The target is bacterial ammonia monooxygenase.

Target sequence: MAALGSKLRTAEGGYLLFWCPGCDGAHMVGVGEGSGPRWGYNGNPVAPTFTPSVLVRGSMPITDEEHAVIMAGGSVVTAPLVCHSFVAGGRIQFLGDCTHALAGQTVDLPDFETA

Starting minibinder: RKKKKGEDFLVLPVLVGGHWRALKIDYNNGRRIYEWEDSGWEPKEVLKEALKKLEEKKEKSKKEKEMIQMIKNELKQ

Folding the sequences together gives this model.
């Protein structure tokens, strides 16, 4: 990954990464051309805007013990994660359907290094 | 908890029903996060296509083998 201002990182395949304070982890958006979904990007790494909304669905993090069970062929019940947001002007607006504590709030995108 | 730069992750773009999706797994402080970017399509169809794509590969990295098992666990839900 390479830095793109304080808030973004670049990754191979035309991806930009930002830190999501609601999920406590990086989210990716594809920009430009390439395989995978693509967002509009305003070109401003100081105050990024991505269009349209970013919808992330998946599972909450698992423990090392749970991971070992899965790798051994067992089963682990995972909890759903929903993070639905608008990223505009260097801020992230979480919609009410998020499963994390920042649902419905708007906050500044954190600096990637200090998150 | 501090986040390391260059966090280990694997992203797999998949084409489902003419629409691109992205499936991501990353390894953060020993945790596993199963994410994808989606605009409201059925998650199981995305998982099934990702599994097919991974299993078709002749050579698989350690991360890809782990992703296969993580996908299989999700499909059991």
């Amino acid at each position: 990954m390479a830095a793109l201002g304080s808030k973004l990182r670049t990754a191979e395949g035309g991806y930009l990464l930002f830190w999501c304070p609601g999920c406590d982890g990086a989210h990716m958006v594809g920009v430009g051309e390439g395989s995978g979904p693509r967002w509009g990007y305003n070109g401003n790494p100081v105050a990024p805007t991505f269009t349209p909304s970013v919808l992330v669905r998946g599972s909450m993090p698992i423990t090392d013990e749970e991971h070992a069970v899965i790798m051994a062929g067992g089963s682990v019940v995972t909890a759903p994660l929903v993070c639905h947001s608008f990223v505009a002007g260097g801020r992230i607006q979480f919609l009410g359907d998020c499963t994390h504590a920042l649902a419905g709030q708007t906050v500044d995108l954190p600096d990637f290094e200090t998150a | 908890r501090k986040k390391k730069k260059g966090e280990d992750f694997l992203v797999l773009p998949v084409l489902v029903g003419g629409h691109w999706r992205a499936l991501k797994i990353d390894y953060n402080n020993g945790r596993r996060i199963y994410e994808w970017e989606d605009s409201g399509w059925e998650p199981k169809e995305v998982l099934k296509e990702a599994l097919k794509k991974l299993e078709e590969k002749k050579e698989k990295s350690k991360k890809e083998k782990e992703m296969i098992q993580m996908i299989k666990n999700e499909l059991k839900q």

All structures and binding outcomes here are predicted, not measured.

## Step 1: positions 5, 32 and 73

The binder's substitutions are lysine 5 to histidine, arginine 32 to asparagine and asparagine 73 to tryptophan. Lys5 has no steady partner, Arg32 grazes target Met60 and Pro61, and Asn73 lies against target Ile70 and hydrogen-bonds to the Val76 backbone.

The variant shows far poorer predicted binding and is dropped. No reliable pose emerges. Tryptophan may be too bulky for the asparagine's place, but its effect is not isolated.

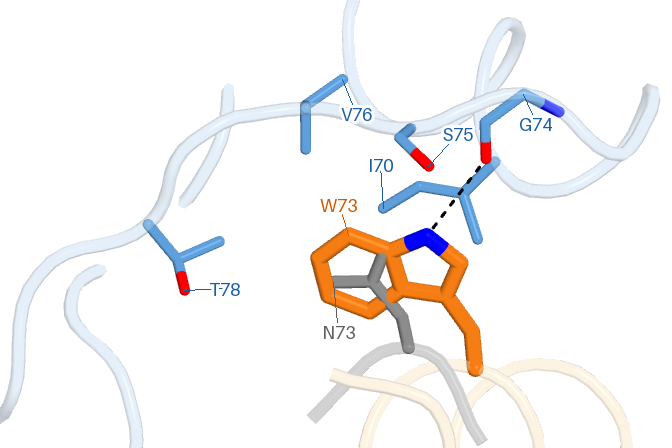
Asparagine 73 to tryptophan, with the old side chain gray, the new one orange, and target residues including Ile70 and Val76 blue. The close-ups each come from a single predicted structure, whose polar contacts are dashed; only those that persist from model to model count as bonds in the text.

## Step 2: positions 7 and 9

Glutamate 7 changes to proline and phenylalanine 9 to valine. Glu7 brushes target Met1, while Phe9 rests on target Met1 and Leu17.

The binder is now predicted to bind far less readily, and both substitutions are discarded. It cannot be placed with confidence; proline may distort the loop carrying both positions.

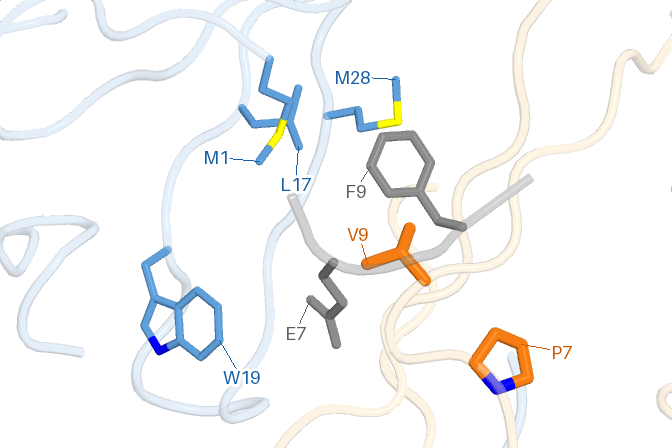
Phenylalanine 9 to valine and glutamate 7 to proline, overlaid on the earlier pose beside target Met1 and Leu17.

## Step 3: positions 9, 33 and 37

This step changes phenylalanine 9 to isoleucine, isoleucine 33 to threonine and glutamate 37 to glutamine. Phe9 covers target Met1 and Leu17, Ile33 skims target Ser59, and Glu37 grazes target Pro37 and Leu55.

The variant is expected to bind about as strongly and is not kept. Ile9 makes only slight contact, while Gln37 hydrogen-bonds to the target's Met28 backbone and meets Val56. Gains and losses may cancel.

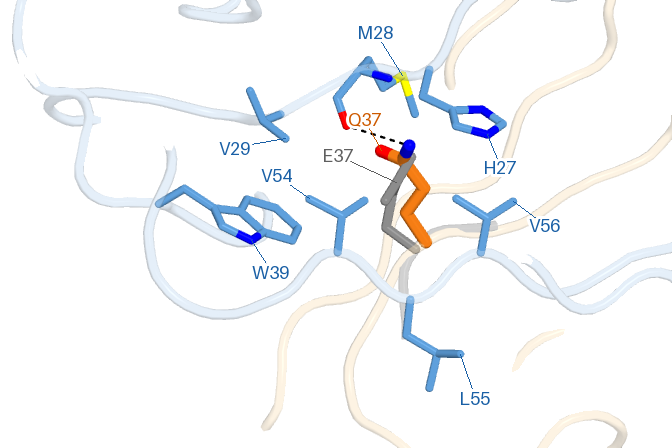
Glutamate 37 to glutamine, near target Met28 and Val56.

## Step 4: positions 3, 30 and 37

Lysine 3 goes to serine, glycine 30 to histidine and glutamate 37 to tyrosine. Only Glu37 reaches the target, lightly, at Pro37 and Leu55.

With these applied, predicted binding is reduced, so the starting design stays. His30 meets target Pro61, and Tyr37 hydrogen-bonds to target Leu55 and Arg57. These added contacts do not explain the loss.

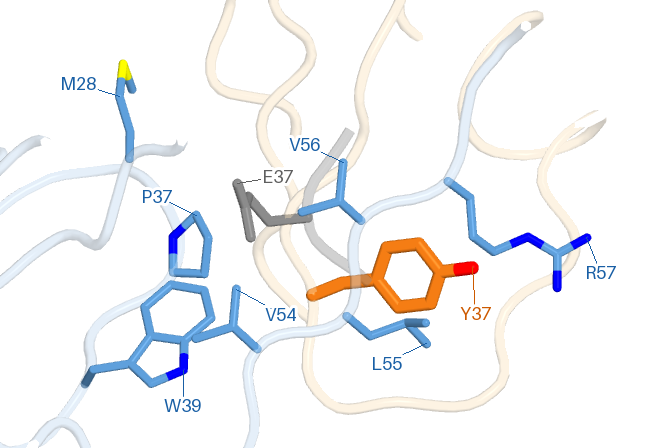
Glutamate 37 to tyrosine, near target Leu55 and Arg57.

## Step 5: position 35

Glutamate 35 changes to tryptophan in the binder's third strand. The glutamate only grazes target His27, Val56 and Arg57.

Introduced into the starting design, the substitution produces a predicted gain in binding and is carried forward. Trp35 lies against target Arg57 and Gly58 and pairs backbones with Arg57. Its broad ring probably helps seat the two strands together.

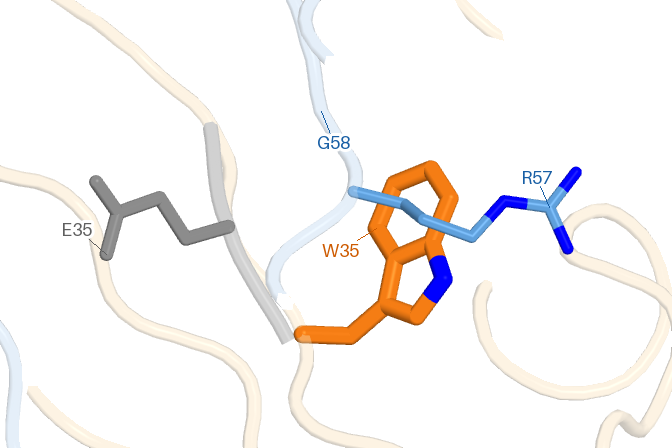
Glutamate 35 to tryptophan beside target Arg57 and Gly58, with the old binder overlaid on the new pose.

## Step 6: positions 29 and 73

The substitutions are asparagine 29 to lysine and asparagine 73 to isoleucine. The asparagines hydrogen-bond to the target backbone at Asp24 and Val76, respectively.

Judged against the best design so far, the modelled hold is looser, and neither is kept. Lys29 forms a salt bridge with target Asp24, but Ile73 loses its hydrogen bond, and binder Lys76 and Gln77 lose bonds too. A nonpolar side chain may unsettle this end of the second helix.

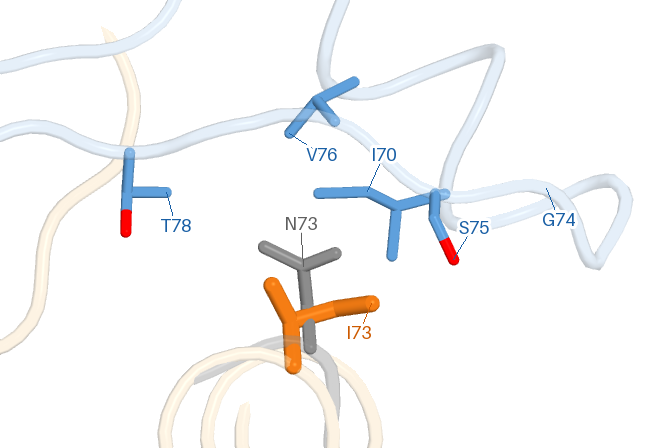
Asparagine 73 to isoleucine, near target Ile70, Ser75 and Val76.

## Step 7: positions 36 and 76

Tryptophan 36 changes to phenylalanine and lysine 76 to histidine. Trp36 sits among target Met28, Trp39 and Val56, hydrogen-bonding to the Met28 backbone; Lys76 bonds to target Ser75.

The variant shows essentially unchanged predicted binding and is set aside. Phe36 contacts target His27, Met28 and Val56, while His76 scarcely reaches Ser75. Neither hydrogen bond seems essential while an aromatic ring fills position 36.

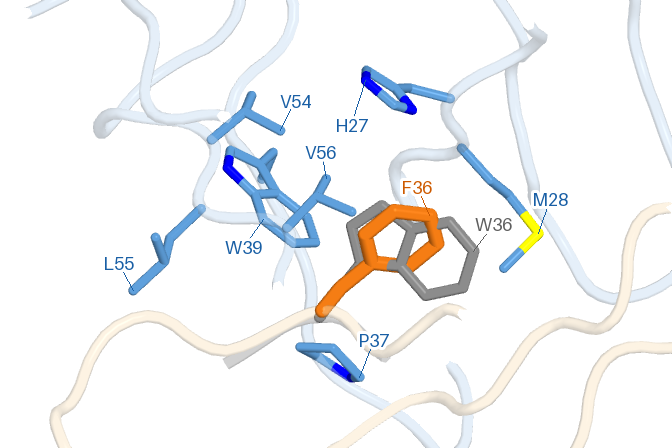
Tryptophan 36 to phenylalanine, near target His27, Met28 and Val56.

## Step 8: positions 70, 76 and 77

This step changes methionine 70 to isoleucine, lysine 76 to asparagine and glutamine 77 to phenylalanine. Met70 nestles against target Ile62, Ile70 and Met71. Lys76 bonds to target Ser75, and Gln77 to the target backbone at Val76 and Thr78.

The binder is now expected to bind less readily, and the set is dropped. All three positions keep faint contact at most. Branched isoleucine may lack methionine's reach, and phenylalanine cannot replace an amide's hydrogen bonds.

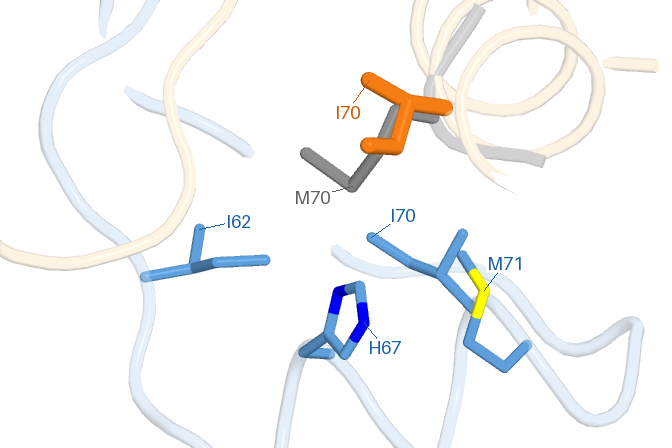
Methionine 70 to isoleucine, near target Ile62, Ile70 and Met71.

## Step 9: position 36

Tryptophan 36 changes to proline, replacing the loop residue that rests on target Met28, Trp39 and Val56.

The variant is predicted to bind less strongly and is not kept. Pro36 merely brushes target Pro37. In this setting, its small ring probably cannot fill the space an aromatic side chain occupies.

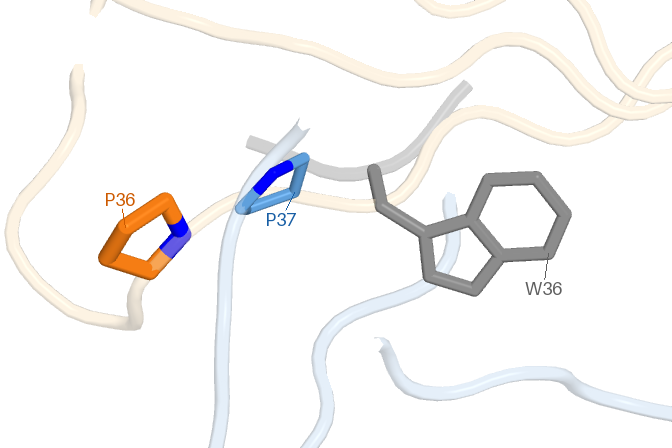
Tryptophan 36 to proline beside target Pro37, with the old binder overlaid on the new pose.

## Step 10: positions 66 and 77

Glutamate 66 goes to serine and glutamine 77 to glutamate. Glu66 leans on target Met71, and Gln77 bonds to the backbone of target Val76 and Thr78.

With both applied, computed binding is greatly reduced, and they are discarded. Ser66 hydrogen-bonds to target His67, but Glu77 has no steady partner and binder Met70 loses its hydrophobic contacts. The second helix probably loosens, perhaps partly because a carboxylate cannot donate hydrogen bonds.

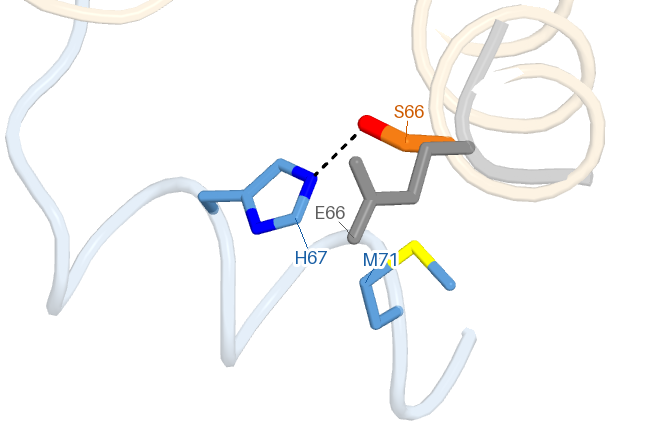
Glutamate 66 to serine, near target His67 and Met71.

## Step 11: positions 13, 34 and 74

The substitutions are proline 13 to glutamate, tyrosine 34 to phenylalanine and glutamate 74 to leucine. Pro13 skims target Tyr15, Ser35 and Gly36; Tyr34 contacts target His27, Val56 and Leu81; Glu74 hydrogen-bonds to target Ser59 and Thr78.

Introduced into the best design so far, they produce a large predicted loss in binding and are dropped. No dependable pose results. Leucine cannot bond to the two target hydroxyls, which is one possible cause.

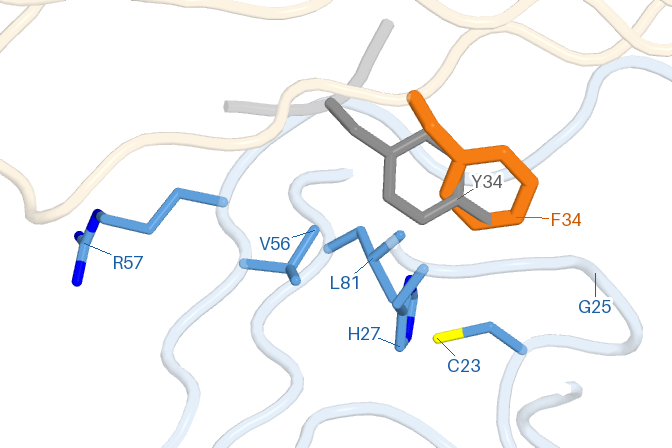
Tyrosine 34 to phenylalanine, near target His27, Val56 and Leu81.

## Step 12: positions 20 and 24

In the second strand, tryptophan 20 changes to methionine and lysine 24 to tyrosine. Trp20 covers target Ser35, Gly36 and Pro37; Lys24 touches target Met28 and bonds to the Ala26 backbone.

Against the best design so far, the modelled hold is looser, so neither stays. Met20 retains only target Gly36, and Tyr24 only the Ala26 bond. A flat ring probably covers the target's loop better than a flexible chain.

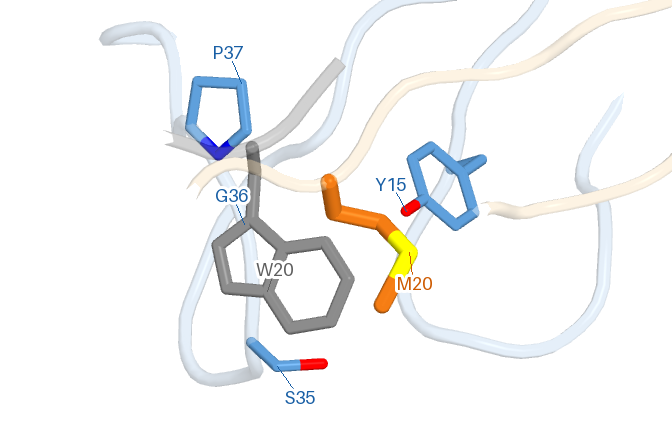
Tryptophan 20 to methionine, near target Ser35, Gly36 and Pro37.

## Step 13: position 41

Tryptophan 41 changes to isoleucine. The tryptophan sits in a loop and only grazes target Arg57.

The variant shows poorer predicted binding and is set aside. Ile41 grazes the same residue, so the contacts offer no explanation.

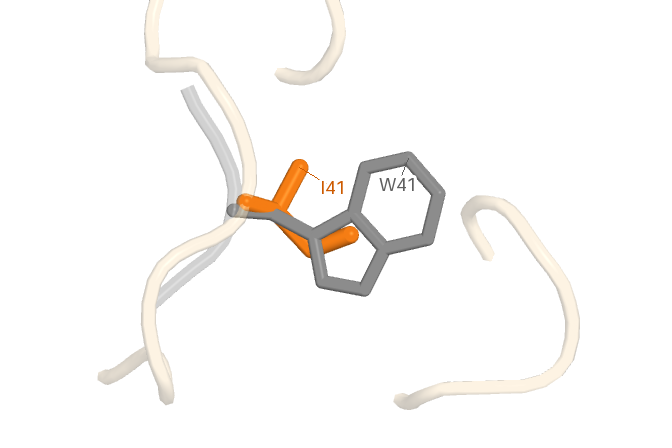
Tryptophan 41 to isoleucine, with no target residue close enough to draw.

## Step 14: positions 31, 35 and 36

Arginine 31 goes to leucine, tryptophan 35 to glutamate and tryptophan 36 to proline. Arg31 forms a salt bridge with target Asp64, Trp35 pairs with target Arg57, and Trp36 contacts target Met28, Trp39 and Val56.

The binder is now predicted to bind more readily, and all three are carried forward. The pose shifts, and Leu31 makes little contact. Glu35 pairs backbones with target Leu55 and forms a salt bridge with Arg57. Pro36 fits against target Pro37, Trp39 and Pro52, its backbone bonding to Ser53. Proline alone loses in step 9, so its fit here probably depends on the shifted strand pairing.

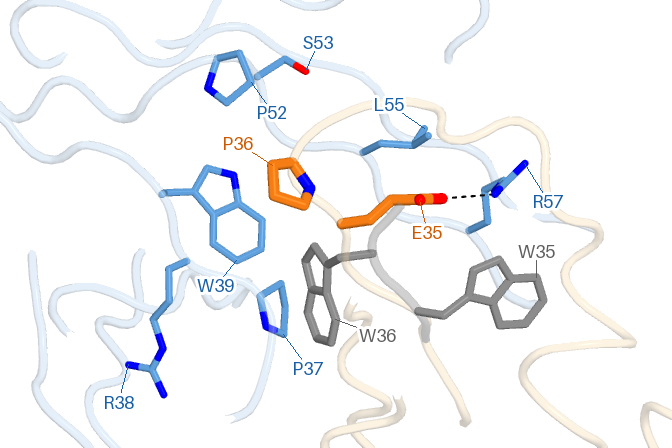
Tryptophan 36 to proline and tryptophan 35 to glutamate near target Trp39, Ser53, Leu55 and Arg57, with the old binder overlaid on the new pose.

## Step 15: positions 25 and 41

The substitutions are isoleucine 25 to tyrosine and tryptophan 41 to isoleucine. Ile25, in the second strand, has no steady partner; Trp41 brushes target Arg57.

The variant is expected to bind more strongly, and both are kept. Tyr25 hydrogen-bonds to target His67, Ile41 makes no lasting contact, and binder Tyr34 and Asp38 gain bonds to target His27 and Arg57, respectively. Tyrosine's reach and hydroxyl plausibly help, though it is not tested alone.

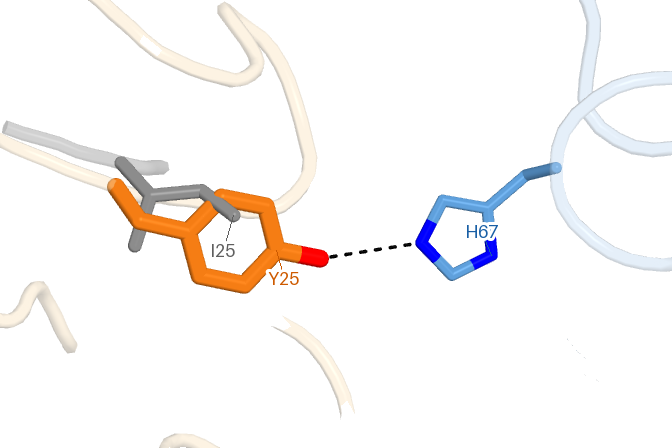
Isoleucine 25 to tyrosine, near target His67.

## Step 16: positions 22, 34 and 43

Alanine 22 changes to lysine, tyrosine 34 to phenylalanine and proline 43 to alanine. Ala22 touches target Pro37, Tyr34 hydrogen-bonds to target Ala26 and His27, and Pro43 rests on target Arg57.

With these applied, predicted binding is sharply reduced, and none is kept. The pose is too uncertain to read. Losing the tyrosine hydroxyl or crowding target Pro37 with lysine could each contribute.

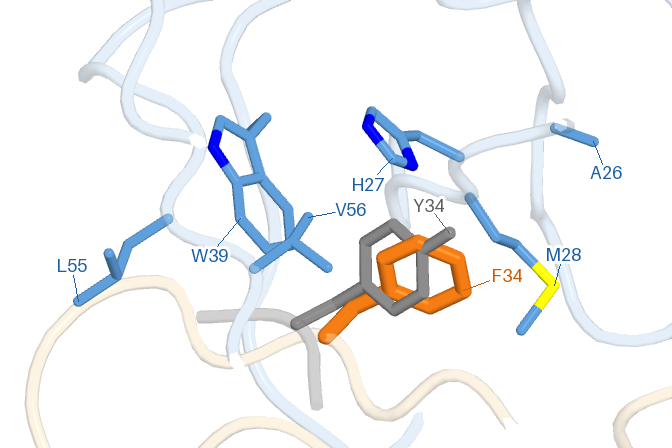
Tyrosine 34 to phenylalanine, near target Ala26, His27 and Met28.

## Step 17: positions 1 and 4

This step changes arginine 1 to tryptophan and lysine 4 to tryptophan. Arg1 forms a salt bridge with target Asp24 and bonds to Ala115; Lys4 lies on target Trp19.

Introduced into the best design so far, the pair produces no net change in computed binding and is not adopted. Both rings meet target Met1, and Trp4 also reaches target Phe112. Nonpolar contact may offset the lost polar bonds.

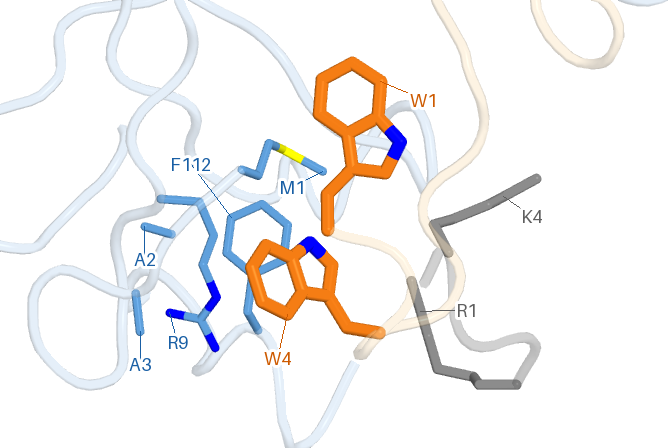
Lysine 4 and arginine 1 to tryptophan near target Met1 and Phe112, with the old binder overlaid on the new pose.

## Step 18: positions 32, 41 and 77

Arginine 32 goes to tyrosine, isoleucine 41 to tyrosine and glutamine 77 to phenylalanine. Arg32 lies against target Val56 and Leu81, Ile41 has no steady partner, and Gln77 bonds to target Val76 and Thr78.

Judged against the best design so far, the predicted hold is looser, and the set is dropped. Tyr32 keeps the same partners, Tyr41 skims target Arg57, and Phe77 trades hydrogen bonds for contact with target Val76 and Val77. Lost polar bonds, including those of binder Arg1 and Tyr27, may be responsible.

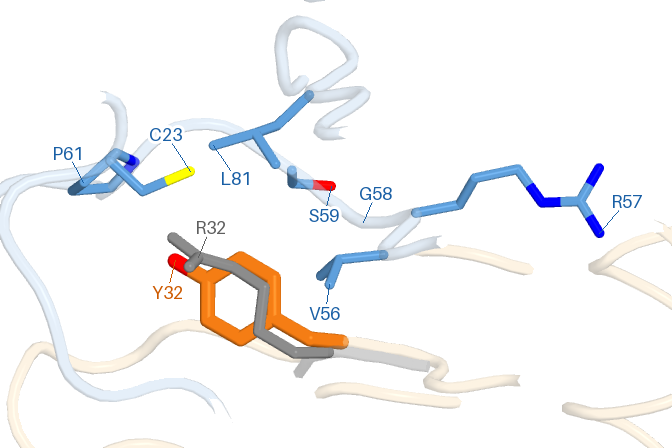
Arginine 32 to tyrosine, near target Val56 and Leu81.

## Step 19: position 66

Glutamate 66 changes to methionine in the second helix, where the glutamate leans on target Met71.

The variant shows about the same predicted binding and is not kept. Met66 touches the same residue, suggesting that side-chain length matters more here than charge.

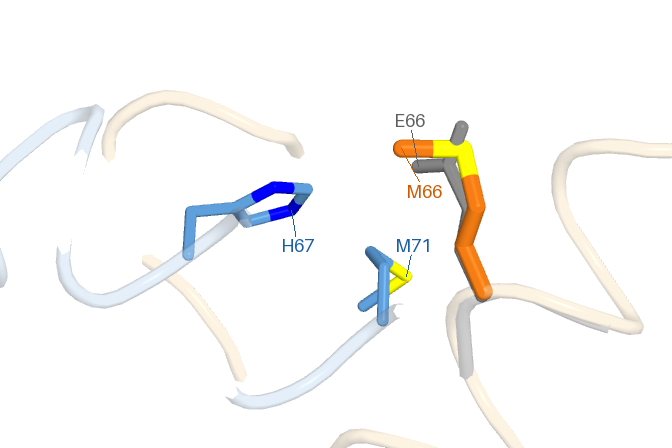
Glutamate 66 to methionine, near target His67 and Met71.

## What the predictions favor

The best design overall comes from step 15 and is predicted to bind far better than the start. It carries isoleucine 25 to tyrosine, arginine 31 to leucine, tryptophan 36 to proline and tryptophan 41 to isoleucine.

Final sequence: RKKKKGEDFLVLPVLVGGHWRALKYDYNNGLRIYEPEDSGIEPKEVLKEALKKLEEKKEKSKKEKEMIQMIKNELKQ

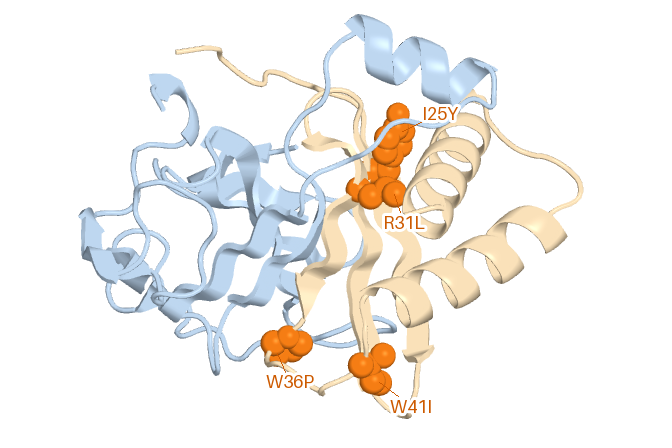
The final complex, with the target pale blue, the binder pale orange and side chains that differ from the start as orange spheres.

The predictions favor a binder whose backbone at Ile33, Glu35 and Pro36 pairs with target Arg57, Leu55 and Ser53. In that pose, acidic side chains at binder positions 35 and 38 complement target Arg57, and a compact proline at 36 fits beside target Trp39. Binder tyrosines 25, 27 and 34 supply hydrogen bonds to target His67, Asp64 and His27. A broad aromatic ring suits position 20, and a sizeable hydrophobic residue position 9.

Along the binder's second helix and tail, the models favor long side chains at 66 and 70 against target Met71, followed by hydrogen-bonding Asn73, Glu74 and Gln77 facing target Val76, Ser59 and Thr78.

The substitutions to avoid are nonpolar residues at 73, 74 or 77, an acid at 77, smaller or shorter side chains at 20, 66 or 70, and removal of the Tyr34 hydroxyl. Each appears only alongside other changes in variants predicted to bind worse, so its own cost remains uncertain. Proline at 36 is favored only together with the neighboring substitutions that accompany the shifted pose.